The target is the thiamine biosynthesis protein ThiS from Thermodesulfobacteriota.

Target sequence: MDIICNGEQKNISPLTTLQDLALTLGLNPRGIVAELNGKIVEHGSFAEHTLREGDRVELIRFVGGG

Starting antibody Fv, numbered sequentially along each chain: VH: QVQLQQSGTELMRPGASVKISCKAFGYTFTDYYMNWMKQRPGQGLDWIGYIYPRSGITTNNRKFKGKATLTVDRSSSTAYMELSSLTSEDSAVYYCARRGETIFILDYWGQGTLVTVSA VL: DIVLTQSPTYLAVSLGQRATISCRASESFPEGFPHFLHWYQQKPGQPPKLLIYRASNLQSGIPARFSGSGSRTDFTLTINPVETDDVATYYCQQSLQRPYTFGSGTKLEIK

Predicted structure:
């Protein structure tokens, strides 16, 4: 299924979660912020968000962790 | 030194279309979303939408769907916004602004483009 | 859509005193991660300039007399001490959810 991730089209497997997507991109879920379809999602709930066809996702490294 | 330079004042008639530009300097144009805002005289700011220059994929505020079309020319590091079917409600200053890489902020703004639509 | 209501609309402050500007959101910002509420300064004839990001972080190049705080629905921009260069209109802006929205604005004047 196709989503838009960080402004670009990406093909992903069915039942992929936000957490799976982050890990596939080599990102630490605890070190990023996600926006799913225009709403910010906290990292503790990434595994509860299964992605769907046409979802728009922004995954950005959190600067304030240093 | 990041800089966004917008095209000049546009004096337009109702029903026409106008295309305004925002040329980026001092950074990698394709790495940062470009946003557009509208500010009518004496009023606050409305977010119009953004475009990711690498892909050309846009996201618009539904309030401006059908009114504003966002595009880019990657070779000239220039973003464009076209406003269609102009009315007096479209008379405003329009800003482009870069979204910062890490935190969803508008860290650098263009100088603004005044669009005036006369009856 | 998240509505951001600023108060006061107009603020007159003596040089050297503290200015406090409030931004109230129609929806609560979640606790436990960054507040996506930002502050901008706009002088006449100029574009807005970023002052504070994520409620309390000072943007590079902005004087330390600007500070931000708040959580949930109530956010504050503080200018202390106020200087003549601070005469401007101030806006809060949220990027918690689309459409991104701006506050109604607060115009600061020196009395």
């Amino acid at each position: 299924m196709d989503i838009i991730c960080n402004g670009e089209q990406k093909n992903i497997s069915p039942l992929t979660t936000l957490q799976d997507l982050a890990l596939t991109l080599g990102l630490n879920p605890r070190g990023i912020v996600a926006e799913l379809n225009g709403k910010i999602v906290e990292h503790g709930s990434f595994a509860e968000h299964t992605l769907r066809e046409g979802d728009r996702v922004e995954l950005i490294r959190f600067v304030g962790g240093g | 030194q990041v800089q966004l330079q917008q095209s000049g004042t546009e004096l337009m008639r109702p029903g026409a279309s106008v295309k305004i530009s925002c040329k980026a300097f001092g950074y990698t144009f394709t790495d940062y979303y470009m946003n557009w805002m509208k500010q009518r005289p004496g009023q606050g700011l409305d977010w119009i939408g953004y475009i990711y220059p690498r892909s050309g994929i846009t996201t618009n505020n539904r309030k401006f769907k059908g009114k504003a079309t966002l595009t880019v020319d990657r070779s000239s590091s220039t973003a464009y916004m076209e406003l269609s079917s102009l009315t007096s409600e479209d008379s405003a200053v329009y800003y482009c602004a870069r979204r910062g890489e890490t935190i969803f902020i508008l860290d650098y703004w263009g100088q603004g483009t005044l669009v005036t639509v006369s009856a | 859509d998240i509505v951001l209501t600023q108060s006061p609309t107009y603020l007159a402050v003596s040089l050297g005193q503290r200015a406090t500007i409030s931004c109230r959101a129609s929806e609560s910002f979640p606790e436990g991660f960054p507040h996506f509420l930002h502050w901008y300064q706009q002088k006449p004839g100029q574009p807005p300039k970023l002052l504070i990001y994520r409620a309390s972080n000072l943007q590079s190049g902005i004087p330390a007399r600007f500070s931000g705080s708040g959580s949930r629905t109530d956010f504050t921009l503080t200018i202390n001490p106020v200087e003549t260069d601070d005469v401007a209109t101030y806006y809060c802006q949220q990027s918690l959810q689309r459409p991104y929205t701006f506050g109604s604005g607060t115009k600061l004047e020196i009395k």

All structures and effects are computed rather than measured, with each effect drawn from a comparison of predicted interfaces.

The first variant combines heavy I103V with light L96H. Heavy Ile103 in CDR-H3 grazes target Ile60, while light Leu96 in CDR-L3 rests on target Ile40 and shares a backbone hydrogen bond with it. As modeled, the pair appears to leave binding essentially unaffected, so the starting design remains the parent sequence. Heavy Val103 meets target Val33, and light His96 keeps both interactions with target Ile40, plausibly because a backbone bond can accommodate different side chains.

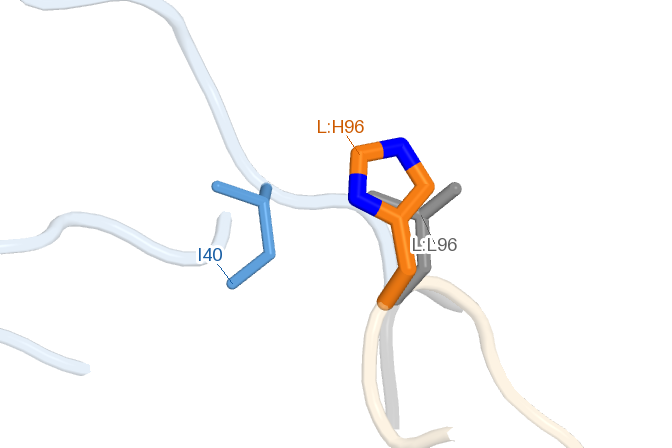
Light L96H beside target Ile40, with the old side chain gray, the new one orange and the target blue. Here and below, any dashes link polar atoms that lie close in one sampled model; only those that persist from model to model count as bonds in the text.

Heavy R54K changes a CDR-H2 arginine that only brushes target Glu8. This variant should come out level with the parent sequence and is not kept. Lysine makes the same marginal contact, consistent with one long, positive side chain standing in for another.

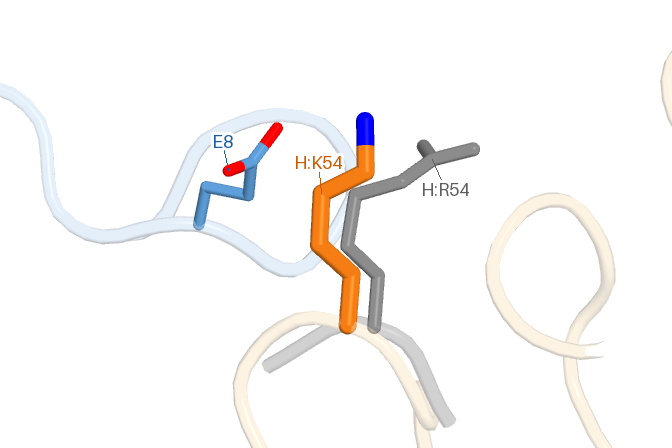
Heavy R54K near target Glu8.

Heavy E101K reverses the charge of a CDR-H3 residue in faint contact with target Ile60. Once it is made, the predicted interaction is preserved, and the parent sequence stands. The lysine finds no stable partner, which may explain why the reversal matters little.

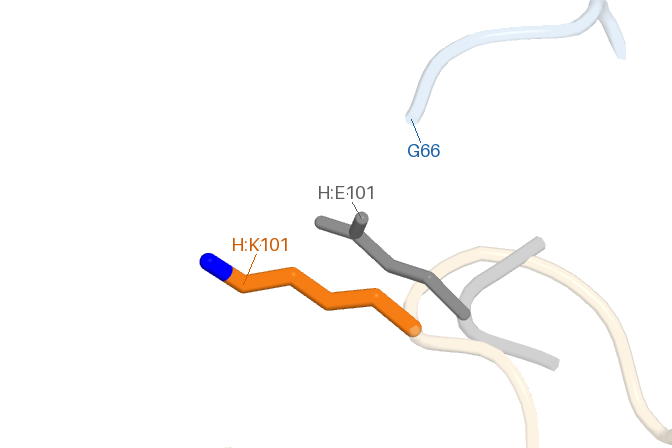
Heavy E101K with target Gly66.

Heavy R99T and F104V both alter CDR-H3, where Arg99 forms a salt bridge with target Glu58 and Phe104 lies against target Glu58 and Ile60. The modeled pair appears to impair binding severely and is discarded. No reliable bound arrangement emerges. Loss of charge pairing or of hydrophobic bulk could be responsible.

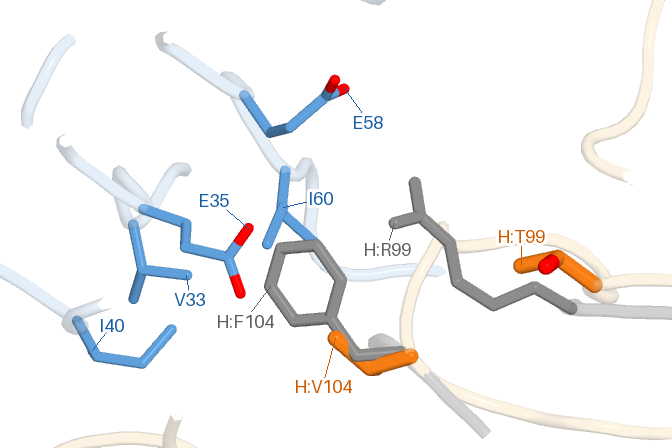
Heavy F104V and R99T with target Val33, Glu35, Ile40, Glu58 and Ile60.

Light H35S replaces a CDR-L1 histidine that has no persistent target contact. The variant is expected to come out even with the parent sequence and is set aside. Serine is equally disengaged, and heavy Thr102 loses its packing against target Val63 at no evident cost.

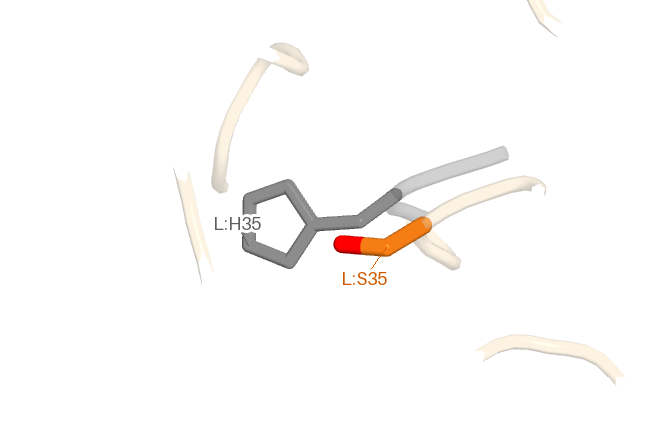
Light H35S, with no target residue near enough to draw.

The next variant joins heavy R54K and T102G with light R54Y. Heavy Arg54 brushes target Glu8, heavy Thr102 in CDR-H3 sits against target Val63, and light Arg54 in CDR-L2 skims target Phe62 and Gly64. With these changes the predicted interaction is strengthened, and all three enter the parent sequence. Heavy Lys54 still brushes target Glu8, heavy Gly102 only grazes target Ile60 and Val63, and light Tyr54 holds no lasting contact. These contacts do not explain the gain. Glycine might let CDR-H3 relax, but its contribution is not isolated.

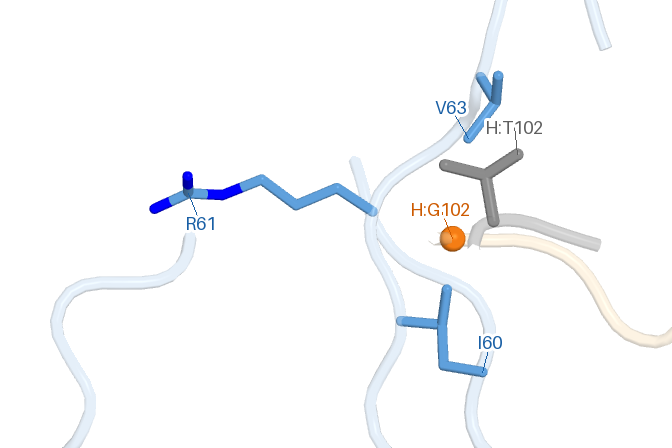
Heavy T102G with target Ile60, Arg61 and Val63.

Heavy S55A is paired with heavy F104Y. Heavy Ser55 in CDR-H2 hydrogen-bonds to the backbone of target Gly7, and heavy Phe104 now leans on target Glu35. In the model the pair appears to weaken binding greatly, and it is rejected. The antibody cannot be placed with confidence. Removing a bonded hydroxyl could be costly, as could adding one near hydrophobic target residues.

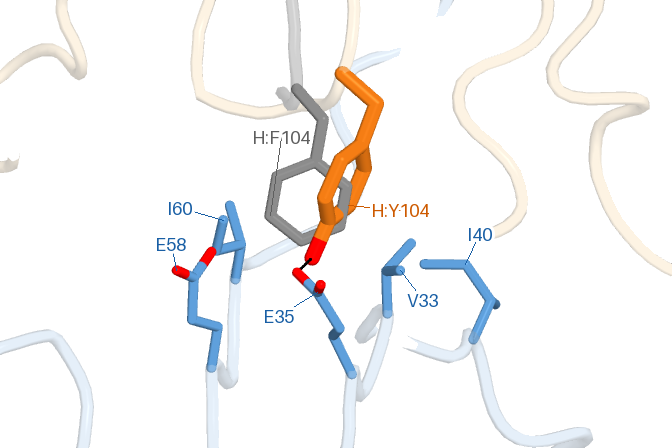
Heavy F104Y with target Val33, Glu35, Ile40, Glu58 and Ile60.

Heavy Y32G, heavy E101K and light H35S come together. Heavy Tyr32 in CDR-H1 and light His35 lack stable contacts, and heavy Glu101 just reaches target Val63. This combination should come out behind the parent sequence and is dropped. None of the new residues engages the target steadily. Heavy Lys54 gains a salt bridge to target Glu8 and light Phe33 meets target Val33, but heavy Ile57 leaves target Glu8 and light Tyr100 loses its hydrogen bond to target Glu35. Because the other changes are individually neutral in the starting design, loosening of CDR-H1 by glycine is plausible, though a combined effect remains possible.

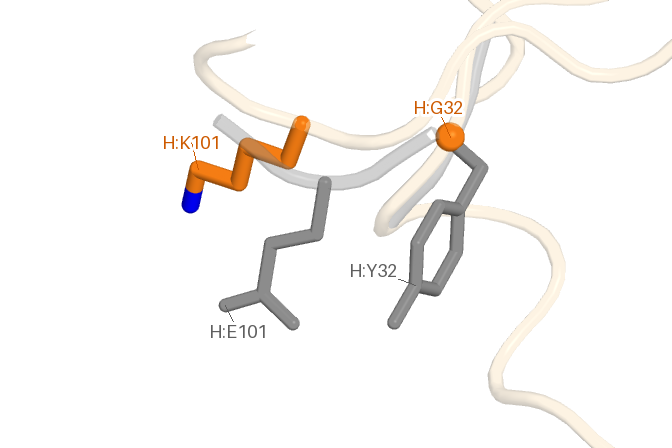
Heavy E101K and Y32G, with the old binder superimposed on the new pose and no target residue near enough to draw.

Heavy Y52E accompanies light L96T. Heavy Tyr52 in CDR-H2 covers target Gly7 and Glu8, while light Leu96 holds target Ile40 through packing and a backbone bond. Once both changes are made, the predicted interaction is badly undermined, and neither is retained. No dependable complex is obtained. Glutamate may repel target Glu8, and threonine offers target Ile40 less nonpolar surface.

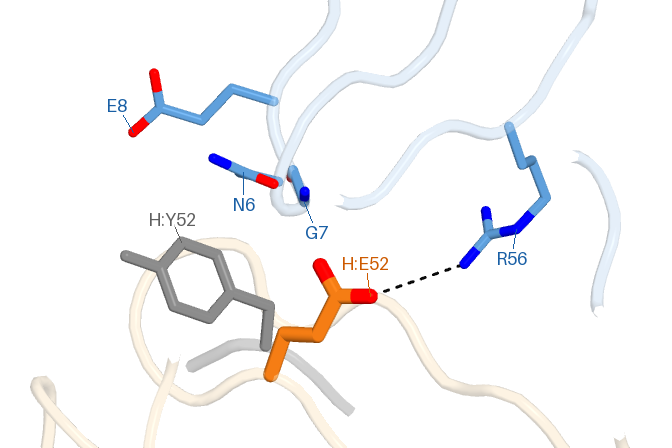
Heavy Y52E with target Asn6, Gly7, Glu8 and Arg56.

Heavy I57P and R99G replace the CDR-H2 isoleucine lying against target Ile4 and Glu8 and the arginine paired with target Glu58. Modeled together, they appear to impair binding sharply and are discarded. The bound geometry is uncertain. Proline may distort CDR-H2, but both variants lacking heavy Arg99 fare very poorly, suggesting that its salt bridge matters.

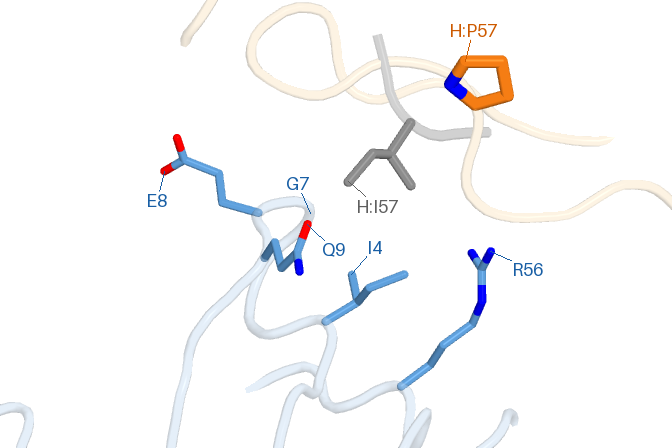
Heavy I57P, overlaid on the earlier design's pose, with target Ile4, Gly7, Glu8, Gln9 and Arg56.

Light F36R changes a CDR-L1 ring seated on target Val33 and Ile40. This variant should fall far behind the parent sequence and is not kept. It yields no trustworthy docking arrangement, probably because a charged side chain is expensive to bury against these aliphatic residues.

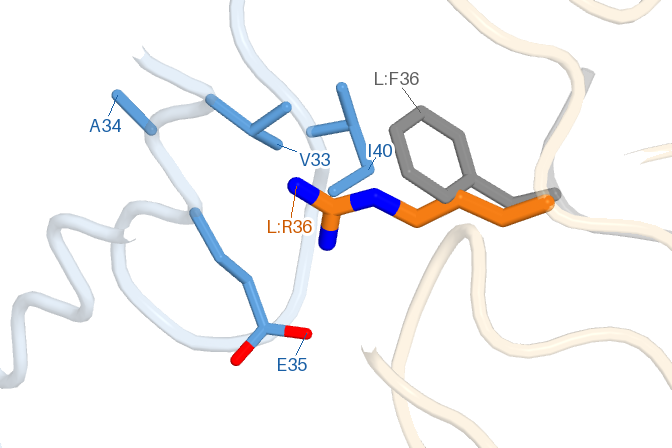
Light F36R, overlaid on the earlier design's pose, with target Val33, Ala34, Glu35 and Ile40.

Heavy I103T is combined with light S95A. Heavy Ile103 grazes target Ile60, and light Ser95 in CDR-L3 skims target Glu35 and Ile40. With both in place, the computed interaction is strengthened, and they join the parent sequence. The new residues keep the same faint contacts, while heavy Tyr33 settles against target Gly7. An indirect adjustment of the loops seems likely, attributable to neither change alone.

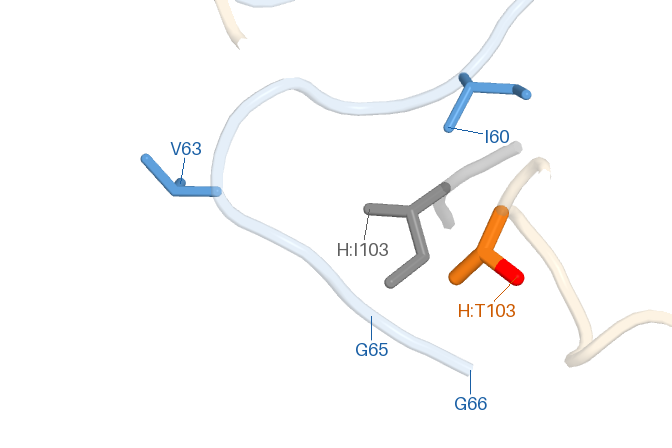
Heavy I103T with target Ile60, Val63, Gly65 and Gly66.

Heavy F104L comes with light H35S. Heavy Phe104 contacts target Glu35 and Ile60, whereas light His35 remains unengaged. The modeled pair appears to enhance binding and is carried forward. Heavy Leu104 stays on target Ile60, and light Ser35 has no regular partner. The backbones of heavy Glu101 and Gly102 gain hydrogen bonds to target Arg61, although heavy Tyr33 loses its packing on target Gly7. Since light H35S alone is neutral in the starting design, leucine is the likelier contributor, perhaps staying hydrophobic while letting CDR-H3 approach more closely.

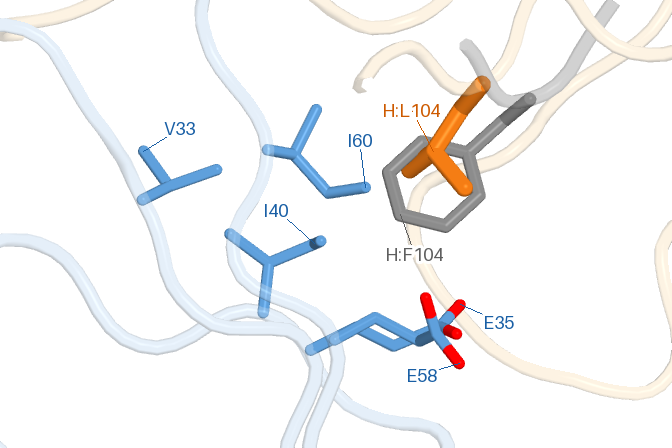
Heavy F104L with target Val33, Glu35, Ile40, Glu58 and Ile60.

Light A95V enlarges a residue that scarcely reaches target Glu35 and Ile40. The variant should come out ahead and becomes the parent sequence. Valine itself makes no consistent contact. Heavy Ser55 now rests on target Glu8, and heavy Glu101 forms a salt bridge with target Arg61 while nearing the similarly charged target Glu58. The valine may act indirectly, by adjusting packing within the antibody.

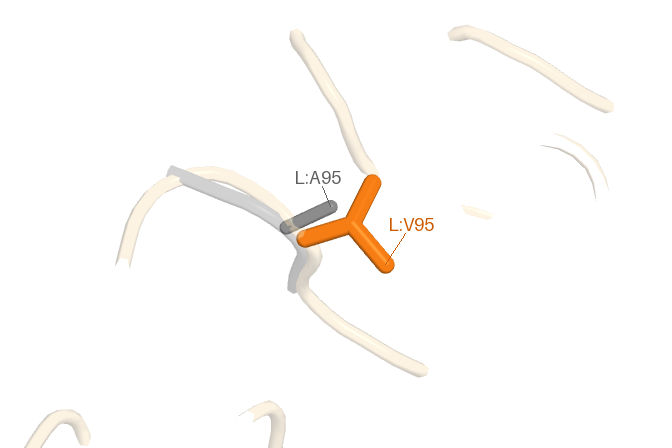
Light A95V, with no target residue within drawing range.

Light Q97Y replaces a CDR-L3 glutamine lying along target Lys39. Once it is made, the predicted interaction is severely undermined, so glutamine stays. Tyrosine still lies against target Lys39, and the contacts do not account for the loss.

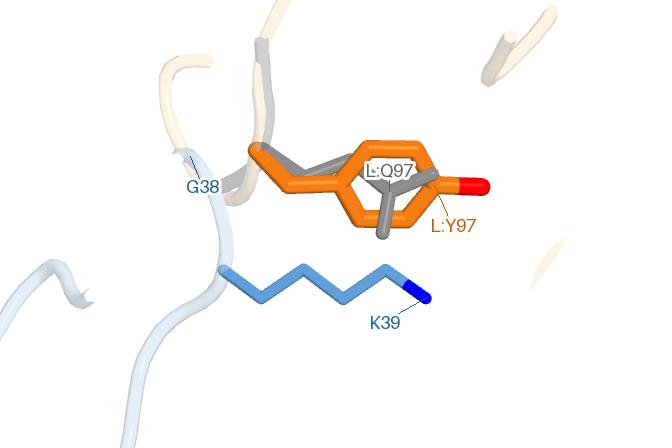
Light Q97Y with target Gly38 and Lys39.

Heavy G102Y and T103Y introduce adjacent rings into CDR-H3. Heavy Gly102 bonds through its backbone to target Glu58 and Arg61, and heavy Thr103 lightly touches target Glu58 and Ile60. As modeled, the pair appears to impair binding greatly and is rejected. Heavy Tyr102 contacts target Asn6, Leu27 and Arg61, keeping the backbone bond to the last, while heavy Tyr103 engages target Arg61 and Val63. However, heavy Glu101 loses its backbone bond to target Arg61 and trades proximity to target Glu58 for proximity to target Glu8, which heavy Ser55 no longer rests on. The added bulk may displace the loop, outweighing the new contacts.

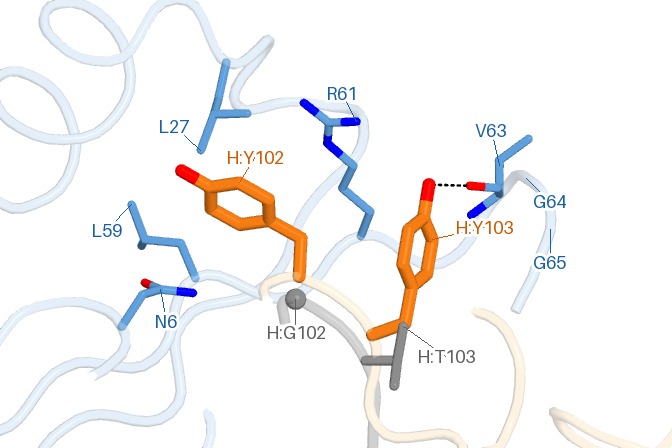
Heavy G102Y and T103Y with target residues including Asn6, Leu27, Arg61 and Val63.

The best design carries heavy R54K, T102G, I103T and F104L with light H35S, R54Y and S95V. It is predicted to bind far better than the starting design, through a confidently modeled interface.

Final sequence: VH: QVQLQQSGTELMRPGASVKISCKAFGYTFTDYYMNWMKQRPGQGLDWIGYIYPKSGITTNNRKFKGKATLTVDRSSSTAYMELSSLTSEDSAVYYCARRGEGTLILDYWGQGTLVTVSA VL: DIVLTQSPTYLAVSLGQRATISCRASESFPEGFPSFLHWYQQKPGQPPKLLIYYASNLQSGIPARFSGSGSRTDFTLTINPVETDDVATYYCQQVLQRPYTFGSGTKLEIK

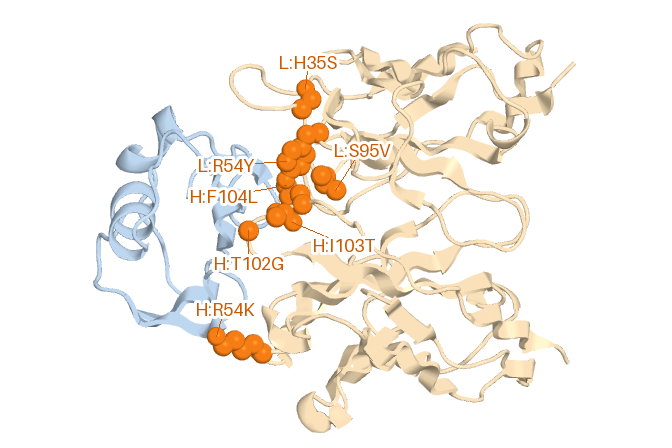
The whole final complex, with the target pale blue, the binder pale orange and side chains that differ from the start as orange spheres.

The predictions favor hydrophobic cover for target Val33, Ile40, Ile60 and Phe62, supplied by light Phe33, Pro34, Phe36, Tyr54 and Leu96 and heavy Leu104. Heavy Tyr33, Tyr52, Ser55 and Ile57 hold the region around target Gly7 and Glu8 through packing and hydrogen bonds. Complementary charges pair heavy Arg99 with target Glu58, light Arg98 with target Glu35, and heavy Glu101 with target Arg61. Hydrogen bonds also link heavy Thr58 and Thr59 to target Arg56, and light Tyr100 to target Glu35.

They also favor a compact glycine, threonine and leucine run at heavy 102 to 104, valine at light 95 and glutamine at light 97. The clearest changes to avoid are arginine at light 36 and tyrosine at light 97. Evidence from combined changes further argues against removing heavy Arg99, disrupting the CDR-H2 contacts or crowding CDR-H3 with tyrosines.